Scientist: The target is a PRC-barrel domain-containing protein from Ilumatobacter sp., with this sequence: MNAQSMRTTLGQKVIAVDSAEDLGDVKTYVVSPDVERIEKIQIAGRKKHALFTAWRDLASFGADAVMVTAAEAPAESDDERDLGAAKGDIALLDARIVDTAGFEHGTVSDVTFDADSGSIVSVEGSDGTTYPHDAVASLGSYALVVRA

The starting antibody Fv, numbered sequentially along each chain, is: VH: EVQLQESGPSLVKPSQTLSLTCSVTGDLVSKKLWSWIRKFPGNKLEYMGYIDSIGRTYYHPSLKSRISITRDTSKNQYYLQLNSVTTEDTATYYCARGNLDYWGQGTSVTVSS VL: DIVLTQSPATLSVTPGDSVSLSCRASQSIDLFLHWYQQKSHESPRLLIKYVYIRESGIPSRFSGSGSGTDFTLSINSVETEDFGMYFCQQDRYKPPTFGGGTKLEIK

In silico complex, binder last:
């Protein structure tokens, strides 16, 4: 098992195993609505359209680079959640945090994930509160909802 | 840049209330979660509790009947009160930010008659 | 409460040696294990969070490993500034708890 920070891994180099080609940099993370896992990463590269690769197409999420199995794996997406994440409308980092009792707790300052599986381990709030994955309910366009 | 400083008495008599102040510079007490931790003789650390950015508190179950953590956001301070102390409360007391990323210098408190 | 057992209690080494410090939890705490250093007359300093993630400004000679119940802090080529106490801490379950510490001292 290996843990990584979303904040510190933004901008990390993305390289294809099959060709050693530089595919670009990690730009954002697409997480499941229940915030259990990373589904895709968005890659900022040469193309004018946003490119995404599914977690299953990663060979590894390393300390110095993200390795993708094949250079052709990143693709454009019509999925509204993918596009919303790319635009920042449904992004976990910097999301407003609201609890189930209706109180706002600042914003998401960082996210820790398991780099082997893509599972979300915990969310850190801007006030320093740590939310284990089972304290997190959902992510929508308005906020991350945490259990009170 | 963020600094925490504990202050209060170094000697308290049994059955009295221990009152400590944490003064914070470089950050806002109103915007973060703030903790109290103590270290007993013999290097045993105990997490005592916190007050969060909206004023809610958490207390260690063994202390819940006699601990109170409060804050004064206008002074940028937060406080520990521990009632009915015994010699077993002799320890170095630390204030700390959030997920314990910044700690005060610690203040030694002896409970003795 | 989750009990964290650190071993050895004391580790005597010469600068340049590489060492491993053990922390074992009484039940699974997943990746919610953090390491602190406390030198004489200083407050604790966060070194590593979530087993693997070095805090900003912590030298790369410090690394962590493990998961679940069995965790290790490794120091590759100990320097004179590294001597002191090392504590593990868990916050998966309330109350957060600390290990009893390992003293790293000069041989």
């Amino acid at each position: 098992m290996n843990a990584q920070s979303m904040r510190t891994t933004l901008g990390q180099k993305v390289i294809a195993v099959d060709s050693a080609e530089d595919l670009g940099d990690v730009k954002t993370y697409v997480v499941s609505p229940d915030v259990e896992r990373i589904e895709k990463i968005q890659i900022a590269g040469r193309k004018k359209h946003a490119l995404f690769t599914a977690w299953r197409d990663l060979a590894s999420f390393g300390a110095d680079a993200v390795m993708v199995t094949a250079a052709e794996a990143p693709a454009e997406s019509d999925d509204e959640r993918d596009l919303g994440a790319a635009k920042g409308d449904i992004a976990l980092l910097d999301a407003r945090i609201v609890d189930t009792a209706g109180f706002e707790h600042g914003t998401v300052s960082d996210v820790t994930f398991d780099a082997d599986s893509g599972s979300i381990v915990s969310v850190e709030g801007s006030d320093g509160t740590t939310y284990p994955h089972d304290a997190v309910a959902s992510l929508g366009s308005y906020a991350l909802v945490v259990r009170a | 840049e963020v600094q925490l400083q504990e202050s209060g008495p170094s000697l308290v008599k049994p059955s009295q209330t221990l009152s400590l102040t944490c003064s914070v510079t470089g950050d806002l007490v109103s915007k973060k979660l703030w903790s109290w931790i103590r270290k007993f003789p013999g290097n045993k650390l105990e997490y005592m509790g916190y007050i969060d950015s909206i004023g809610r508190t958490y207390y260690h179950p063994s202390l819940k009947s006699r601990i109170s953590i409060t804050r004064d956001t206008s002074k940028n301070q937060y406080y520990l009160q521990l009632n009915s102390v015994t010699t077993e409360d002799t320890a170095t007391y630390y204030c700390a930010r959030g997920n314990l990323d910044y700690w005060g210098q610690g203040t030694s408190v002896t409970v003795s008659s | 409460d989750i009990v964290l057992t650190q071993s050895p209690a004391t580790l005597s080494v010469t600068p340049g040696d590489s060492v491993s410090l053990s922390c074992r939890a009484s039940q699974s705490i997943d990746l919610f294990l953090h390491w602190y250093q406390q030198k004489s007359h200083e407050s604790p300093r966060l070194l590593i969070k979530y087993v693997y993630i070095r805090e900003s400004g912590i030298p790369s000679r410090f690394s962590g490993s493990g998961s679940g119940t069995d965790f290790t802090l490794s120091i590759n080529s100990v320097e004179t500034e590294d001597f002191g106490m090392y504590f593990c801490q868990q916050d998966r379950y309330k109350p957060p708890t600390f290990g009893g510490g390992t003293k790293l001292e000069i041989k």

Colleague: Every structure and every effect on binding here comes from computation rather than experiment.

Scientist: In the first trial, would light K94Q make a stronger or a weaker candidate for binding the target?

Colleague: Neither; it is predicted to be equivalent. Neither lysine nor glutamine at this CDR-L3 position keeps in contact with the target, so the charge seems to matter little. The starting design remains the running best.

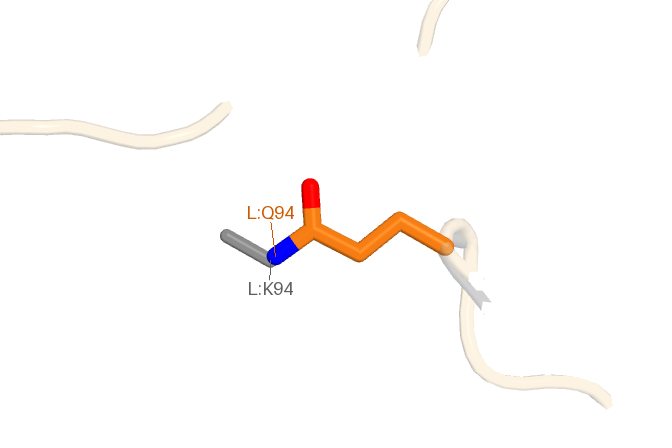
Light K94Q has no target residue near enough to draw; close-ups show old side chains in gray, new ones in orange and target residues in blue. The close-ups each come from a single predicted structure, whose polar contacts are dashed; the text follows the consensus of the predictions, so the two can differ.

Scientist: Tell me whether heavy L33R + heavy R56K + light I53V leaves binding better or worse than the running best.

Colleague: Far worse, by prediction. Beforehand, heavy Leu33 lies against the target's Thr129 and shares a backbone hydrogen bond with its Asp127. Heavy Arg56 forms a salt bridge with target Asp99, and light Ile53 rests on target Ala3 and Gln4. The variant has no reliable modelled placement, so the loss can't be traced to one mutation. All three are dropped.

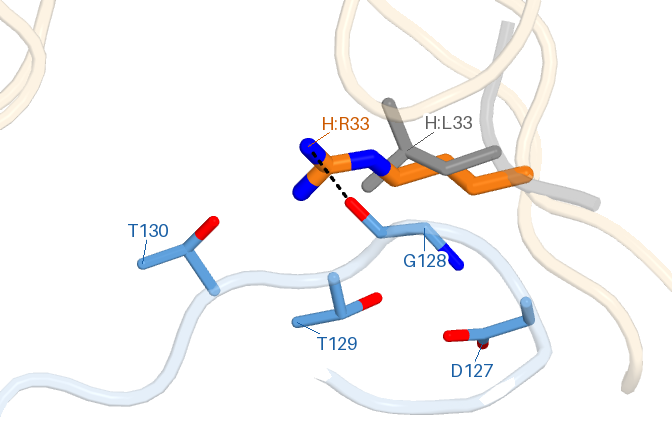
Heavy L33R is shown with target Asp127, Gly128, Thr129 and Thr130.

Scientist: Would light I53F alone hurt how this binder sticks to the target?

Colleague: Yes, it's predicted to hurt badly. The isoleucine, in CDR-L2, fits against the target's N-terminal strand at Ala3 and Gln4. With phenylalanine, it becomes uncertain how the antibody sits at all. A rigid ring may be too bulky there, though that is an inference. Isoleucine stays.

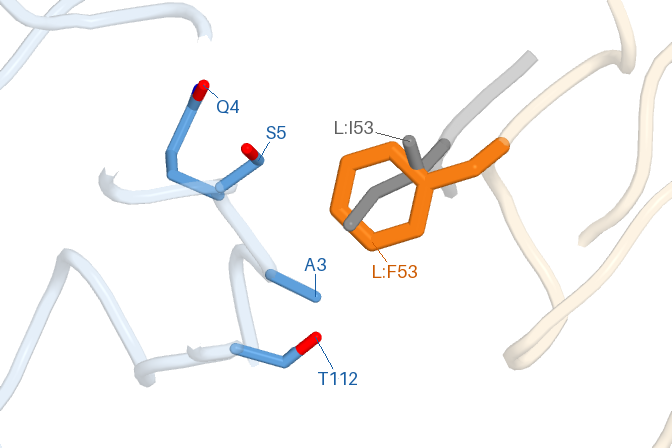
Light I53F is shown with target Ala3, Gln4, Ser5 and Thr112.

Scientist: Pick the right word for binding with heavy S30A + light I53L + light P96K: stronger or weaker?

Colleague: Stronger, in the prediction, and this becomes the running best. Light Leu53 covers the same target Ala3 and Gln4 as isoleucine did, with the same volume branched differently. Heavy position 30 and light position 96 have no lasting hold on the target before or after. The contacts don't explain the gain, and no single mutation can take the credit.

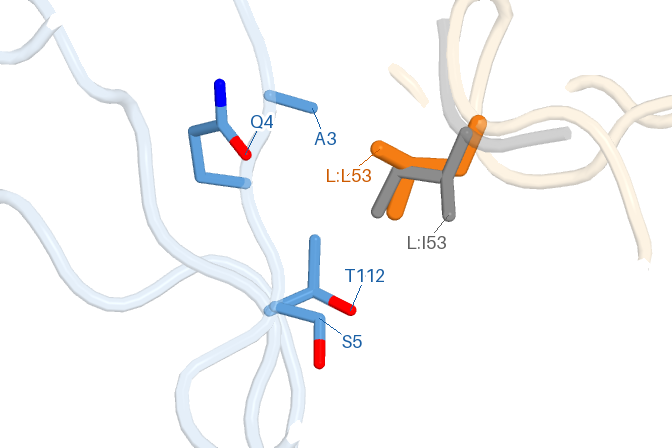
Light I53L is shown with target Ala3, Gln4, Ser5 and Thr112.

Scientist: Would heavy L33I + heavy D52N + light L31I be a stronger or a weaker candidate?

Colleague: Much weaker, the prediction suggests, so none is kept. Heavy Ile33 retains the backbone bond to target Asp127, but leans on Asp127 and Gly128 instead of Thr129. Heavy position 52 stays disengaged, and light Ile31 meets target Met1 and Val121 just as leucine does. Light Tyr52 also loses touch with target Asn2. Branching close to the backbone may disturb the CDR-H1 or CDR-L1 loop, but these mutations can't be separated.

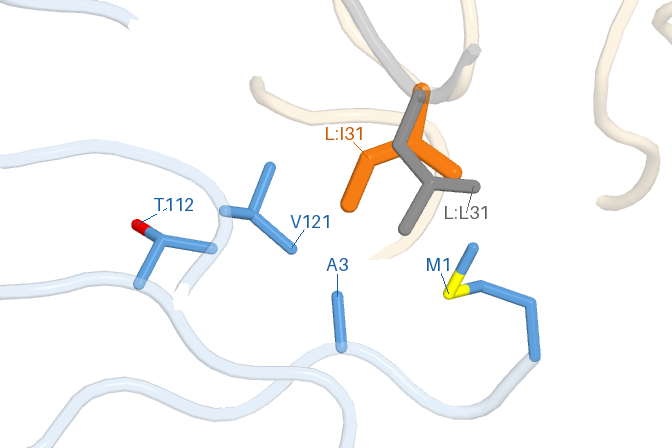
Light L31I is shown with target Met1, Ala3, Thr112 and Val121.

Scientist: Does heavy I54R + light Y52N + light L53F leave binding better or worse?

Colleague: Far worse, as modelled. Heavy Ile54, in CDR-H2, nestles against the target's Phe103 and His105, whereas arginine only grazes them and Glu104. Light Tyr52 lies along target Met1 and Asn2 and hydrogen-bonds to the Met1 backbone; asparagine bonds to the Ala3 backbone instead. Light Phe53 shifts from Ala3 and Gln4 to Ser5.

Heavy Asn99 gains hydrogen bonds to target Gly128 and Thr130, and light Tyr50 gains contact with Val121, but these evidently don't compensate. Phenylalanine at light 53 is a suspect, given its earlier showing, as is the lost hydrophobic contact at heavy 54. The running best stands.

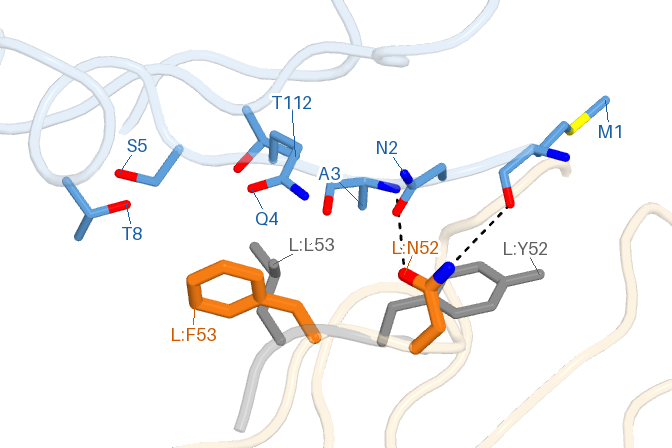
Light Y52N + light L53F is shown with the target's Met1 through Ser5, Thr8 and Thr112.

Scientist: Would light D91N hurt binding?

Colleague: No, it's predicted to help, actually, and it is carried forward. In CDR-L3, aspartate and asparagine both just brush the target's Thr130, so no new contact accounts for it. Asparagine has nearly the same shape without the charge. It may be cheaper to shield from water at the interface, and less at odds with an acid-rich target.

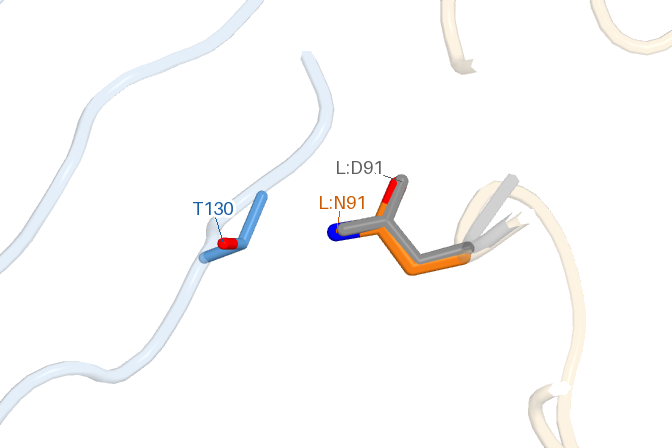
Light D91N is shown with target Thr130.

Scientist: Pick the word for light F32L: stronger or weaker binding?

Colleague: Stronger, by computation, giving a new running best. The CDR-L1 phenylalanine covers target Val121, Ser122 and Pro132. Leucine gives up Ser122 but keeps the two nonpolar partners, while light Arg92 now settles against Pro132 too. The smaller side chain plausibly preserves the useful hydrophobic contact and lets its neighbors fit more closely.

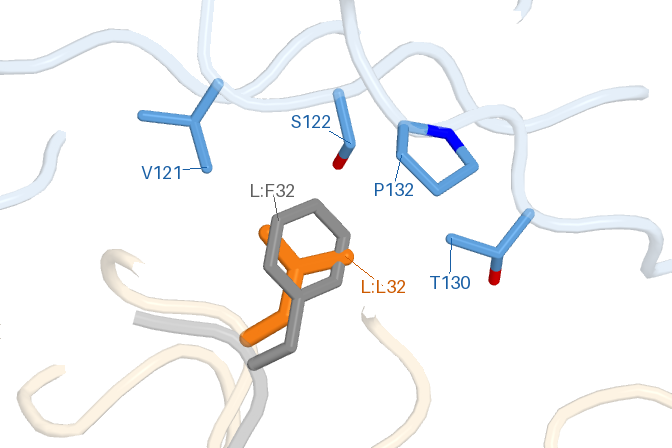
Light F32L is shown with target Val121, Ser122, Thr130 and Pro132.

Scientist: Would light Y52F be a stronger or a weaker candidate?

Colleague: Neither; it seems equivalent in the prediction. Removing the hydroxyl removes the hydrogen bond to the target's Met1 backbone, while the ring still lies along Met1, Asn2 and Ala3. That bond apparently adds little, perhaps because water serves an exposed chain end just as well. Tyrosine stays.

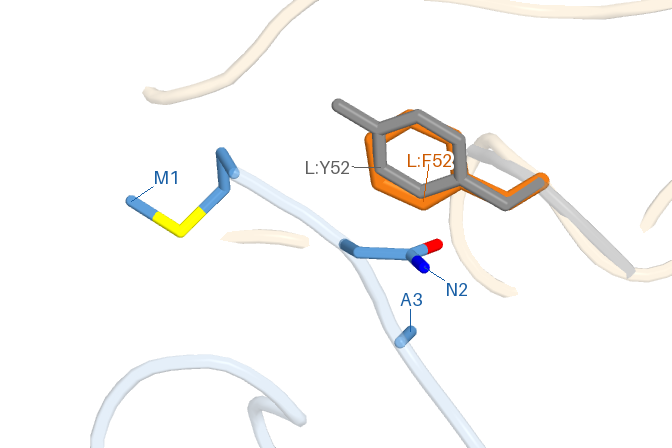
Light Y52F is shown with target Met1, Asn2 and Ala3.

Scientist: Tell me whether heavy D52L leaves binding better or worse than the running best.

Colleague: Worse, the model says, so it is dropped. The aspartate only skims target His105, and leucine only skims Thr129. Elsewhere, though, heavy Asn99 in CDR-H3 loses its backbone hydrogen bond with target Gly128. The aspartate may help position the heavy loops despite hardly meeting the target.

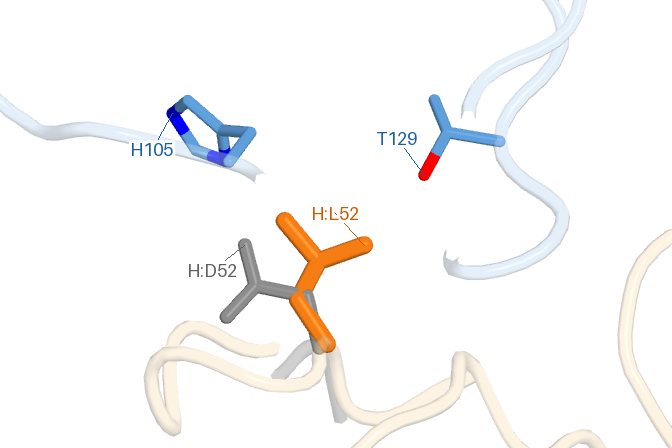
Heavy D52L is shown with target His105 and Thr129.

Scientist: Would heavy I54L hurt how the binder sticks?

Colleague: No, likely no real effect on predicted binding. Leucine sits against the target's Phe103 and His105 as isoleucine does. Those rings seem to accept either shape of medium-sized hydrophobic side chain. The running best keeps isoleucine.

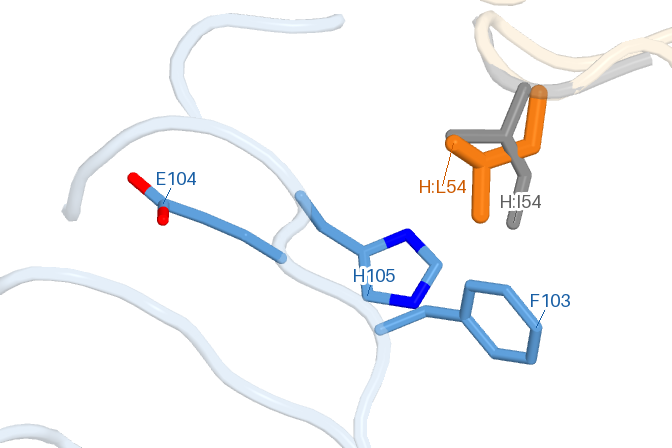
Heavy I54L is shown with target Phe103, Glu104 and His105.

Scientist: And the word for light Y52A: stronger or weaker?

Colleague: Neither; predicted binding is about equal. Alanine gives up both the hydrogen bond and the ring's contact with target Met1, Asn2 and Ala3, with nothing in their place. So even the ring looks dispensable: a residue can touch the target extensively and contribute little. The mutation isn't adopted.

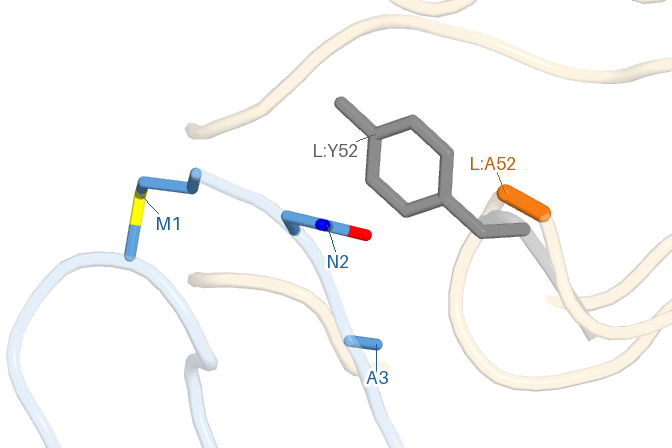
Light Y52A is shown with target Met1, Asn2 and Ala3.

Scientist: Would light N91R make a stronger or a weaker candidate?

Colleague: Weaker, going by the prediction. In the current running best, light Asn91 hydrogen-bonds to target Thr130. Arginine does too, but the backbone bond between heavy Asn99 and target Gly128 disappears. The long side chain may crowd that neighboring contact. Since asparagine also beats aspartate, this spot seems to prefer something compact and neutral, and asparagine stays.

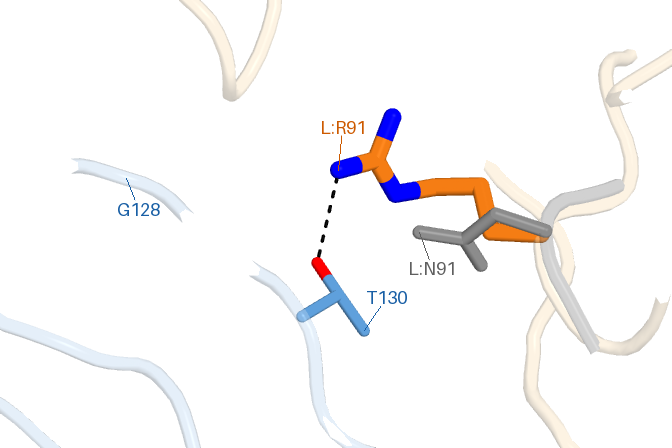
Light N91R is shown with target Gly128 and Thr130.

Scientist: Does light Y52L leave binding better or worse?

Colleague: Neither; modelled binding looks about equal. Leucine still reaches target Asn2 and Ala3 but lets go of Met1, and light Leu53 loses its contact with Gln4. This again suggests a forgiving edge of the interface. The running best is unchanged.

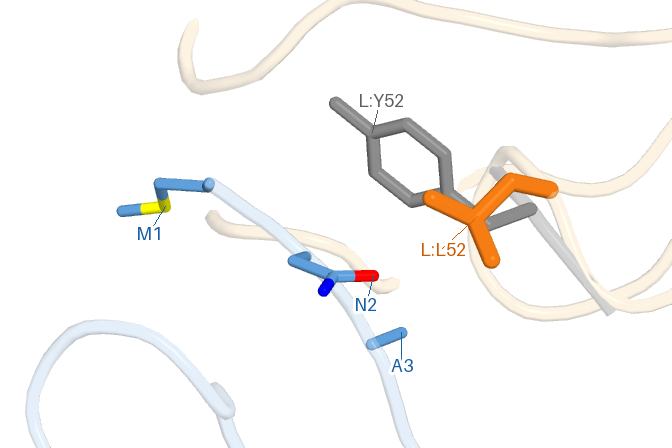
Light Y52L is shown with target Met1, Asn2 and Ala3.

Scientist: Would heavy K32F hurt binding?

Colleague: No, little effect is expected. The CDR-H1 lysine lies against the target's Ser126 and Asp127 loop, without a salt bridge. Phenylalanine keeps only the Asp127 contact. The positive charge therefore seems unnecessary, even beside an aspartate, but with nothing gained, lysine stays.

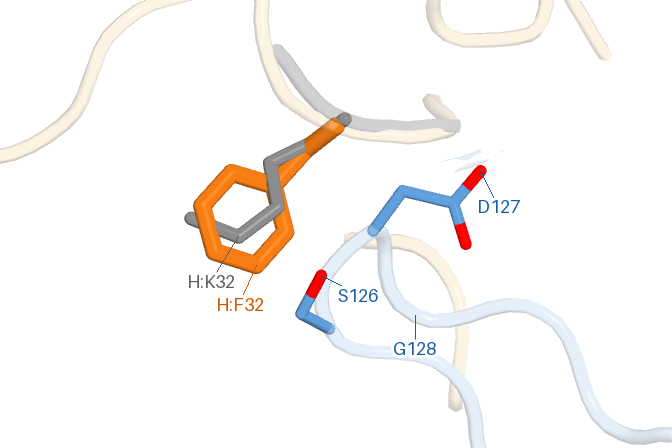
Heavy K32F is shown with target Ser126, Asp127 and Gly128.

Scientist: Pick the word for heavy K32H: stronger or weaker?

Colleague: Neither; about equal, as computed. Histidine stays against target Asp127 and hydrogen-bonds to the backbone of Ser126, which lysine simply rests on. Heavy Ser53 also gains close contact with Asp127. These additions bring no clear benefit, perhaps because the new bond merely replaces one with water. Lysine is retained.

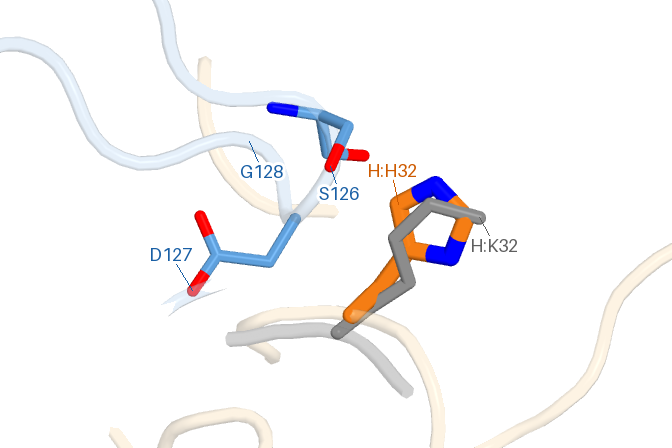
Heavy K32H is shown with target Ser126, Asp127 and Gly128.

Scientist: Would light Y50P be a stronger or a weaker candidate?

Colleague: Far weaker, it seems from the prediction, and it is dropped. This CDR-L2 tyrosine spreads over target Thr112, Val121, Ser122 and Glu124, and hydrogen-bonds to the last two. Proline makes only glancing contact with Ala3 and Thr112. Losing both the broad ring and its hydroxyl probably removes an anchor, though proline may also distort the loop.

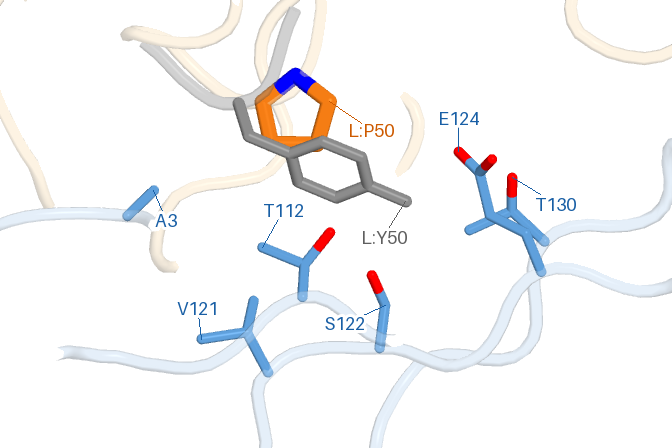
Light Y50P is shown with target Ala3, Thr112, Val121, Ser122, Glu124 and Thr130.

Scientist: Which design comes out best overall?

Colleague: The one carrying heavy S30A + light F32L + light I53L + light D91N + light P96K. It is predicted to bind far better than the start, and its interface is modelled with confidence. Its sequence is: VH: EVQLQESGPSLVKPSQTLSLTCSVTGDLVAKKLWSWIRKFPGNKLEYMGYIDSIGRTYYHPSLKSRISITRDTSKNQYYLQLNSVTTEDTATYYCARGNLDYWGQGTSVTVSS VL: DIVLTQSPATLSVTPGDSVSLSCRASQSIDLLLHWYQQKSHESPRLLIKYVYLRESGIPSRFSGSGSGTDFTLSINSVETEDFGMYFCQQNRYKPKTFGGGTKLEIK

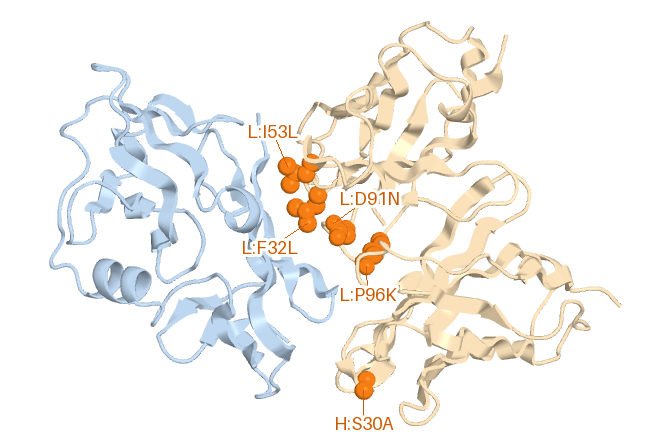
The final complex shows the target in pale blue and the binder in pale orange, with side chains that differ from the start as orange spheres.

Scientist: So what does this target want from a binder?

Colleague: On the light chain, the predictions favor tyrosine at 50, covering and hydrogen-bonding to the target strand around Ser122 and Glu124. They favor leucine over phenylalanine at 32, against target Val121 and Pro132, and a compact, neutral asparagine at 91, beside Thr130. Position 53 does well with an aliphatic side chain, leucine or isoleucine. Light Leu31 on target Val121 and light Arg92's salt bridge with Asp134 complete that side, though neither is tested alone.

On the heavy chain, the best model has Leu33 and Asn99 making backbone bonds with target Asp127 and Gly128, Ser53 bonding to Asp127, and Arg56 engaging Asp99 and His105, though no trial isolates their contributions. Heavy 54 accepts isoleucine or leucine against target Phe103 and His105, and heavy Asp52 is worth keeping for its apparent supporting role.

Light 52, light 94 and heavy 32 tolerate the single mutations tried, with no gain. The predictions argue against phenylalanine at light 53, proline at light 50, either charged residue tried at light 91, and leucine at heavy 52. Overall, they favor modest side chains that fit without disturbing their neighbors over simply adding contacts.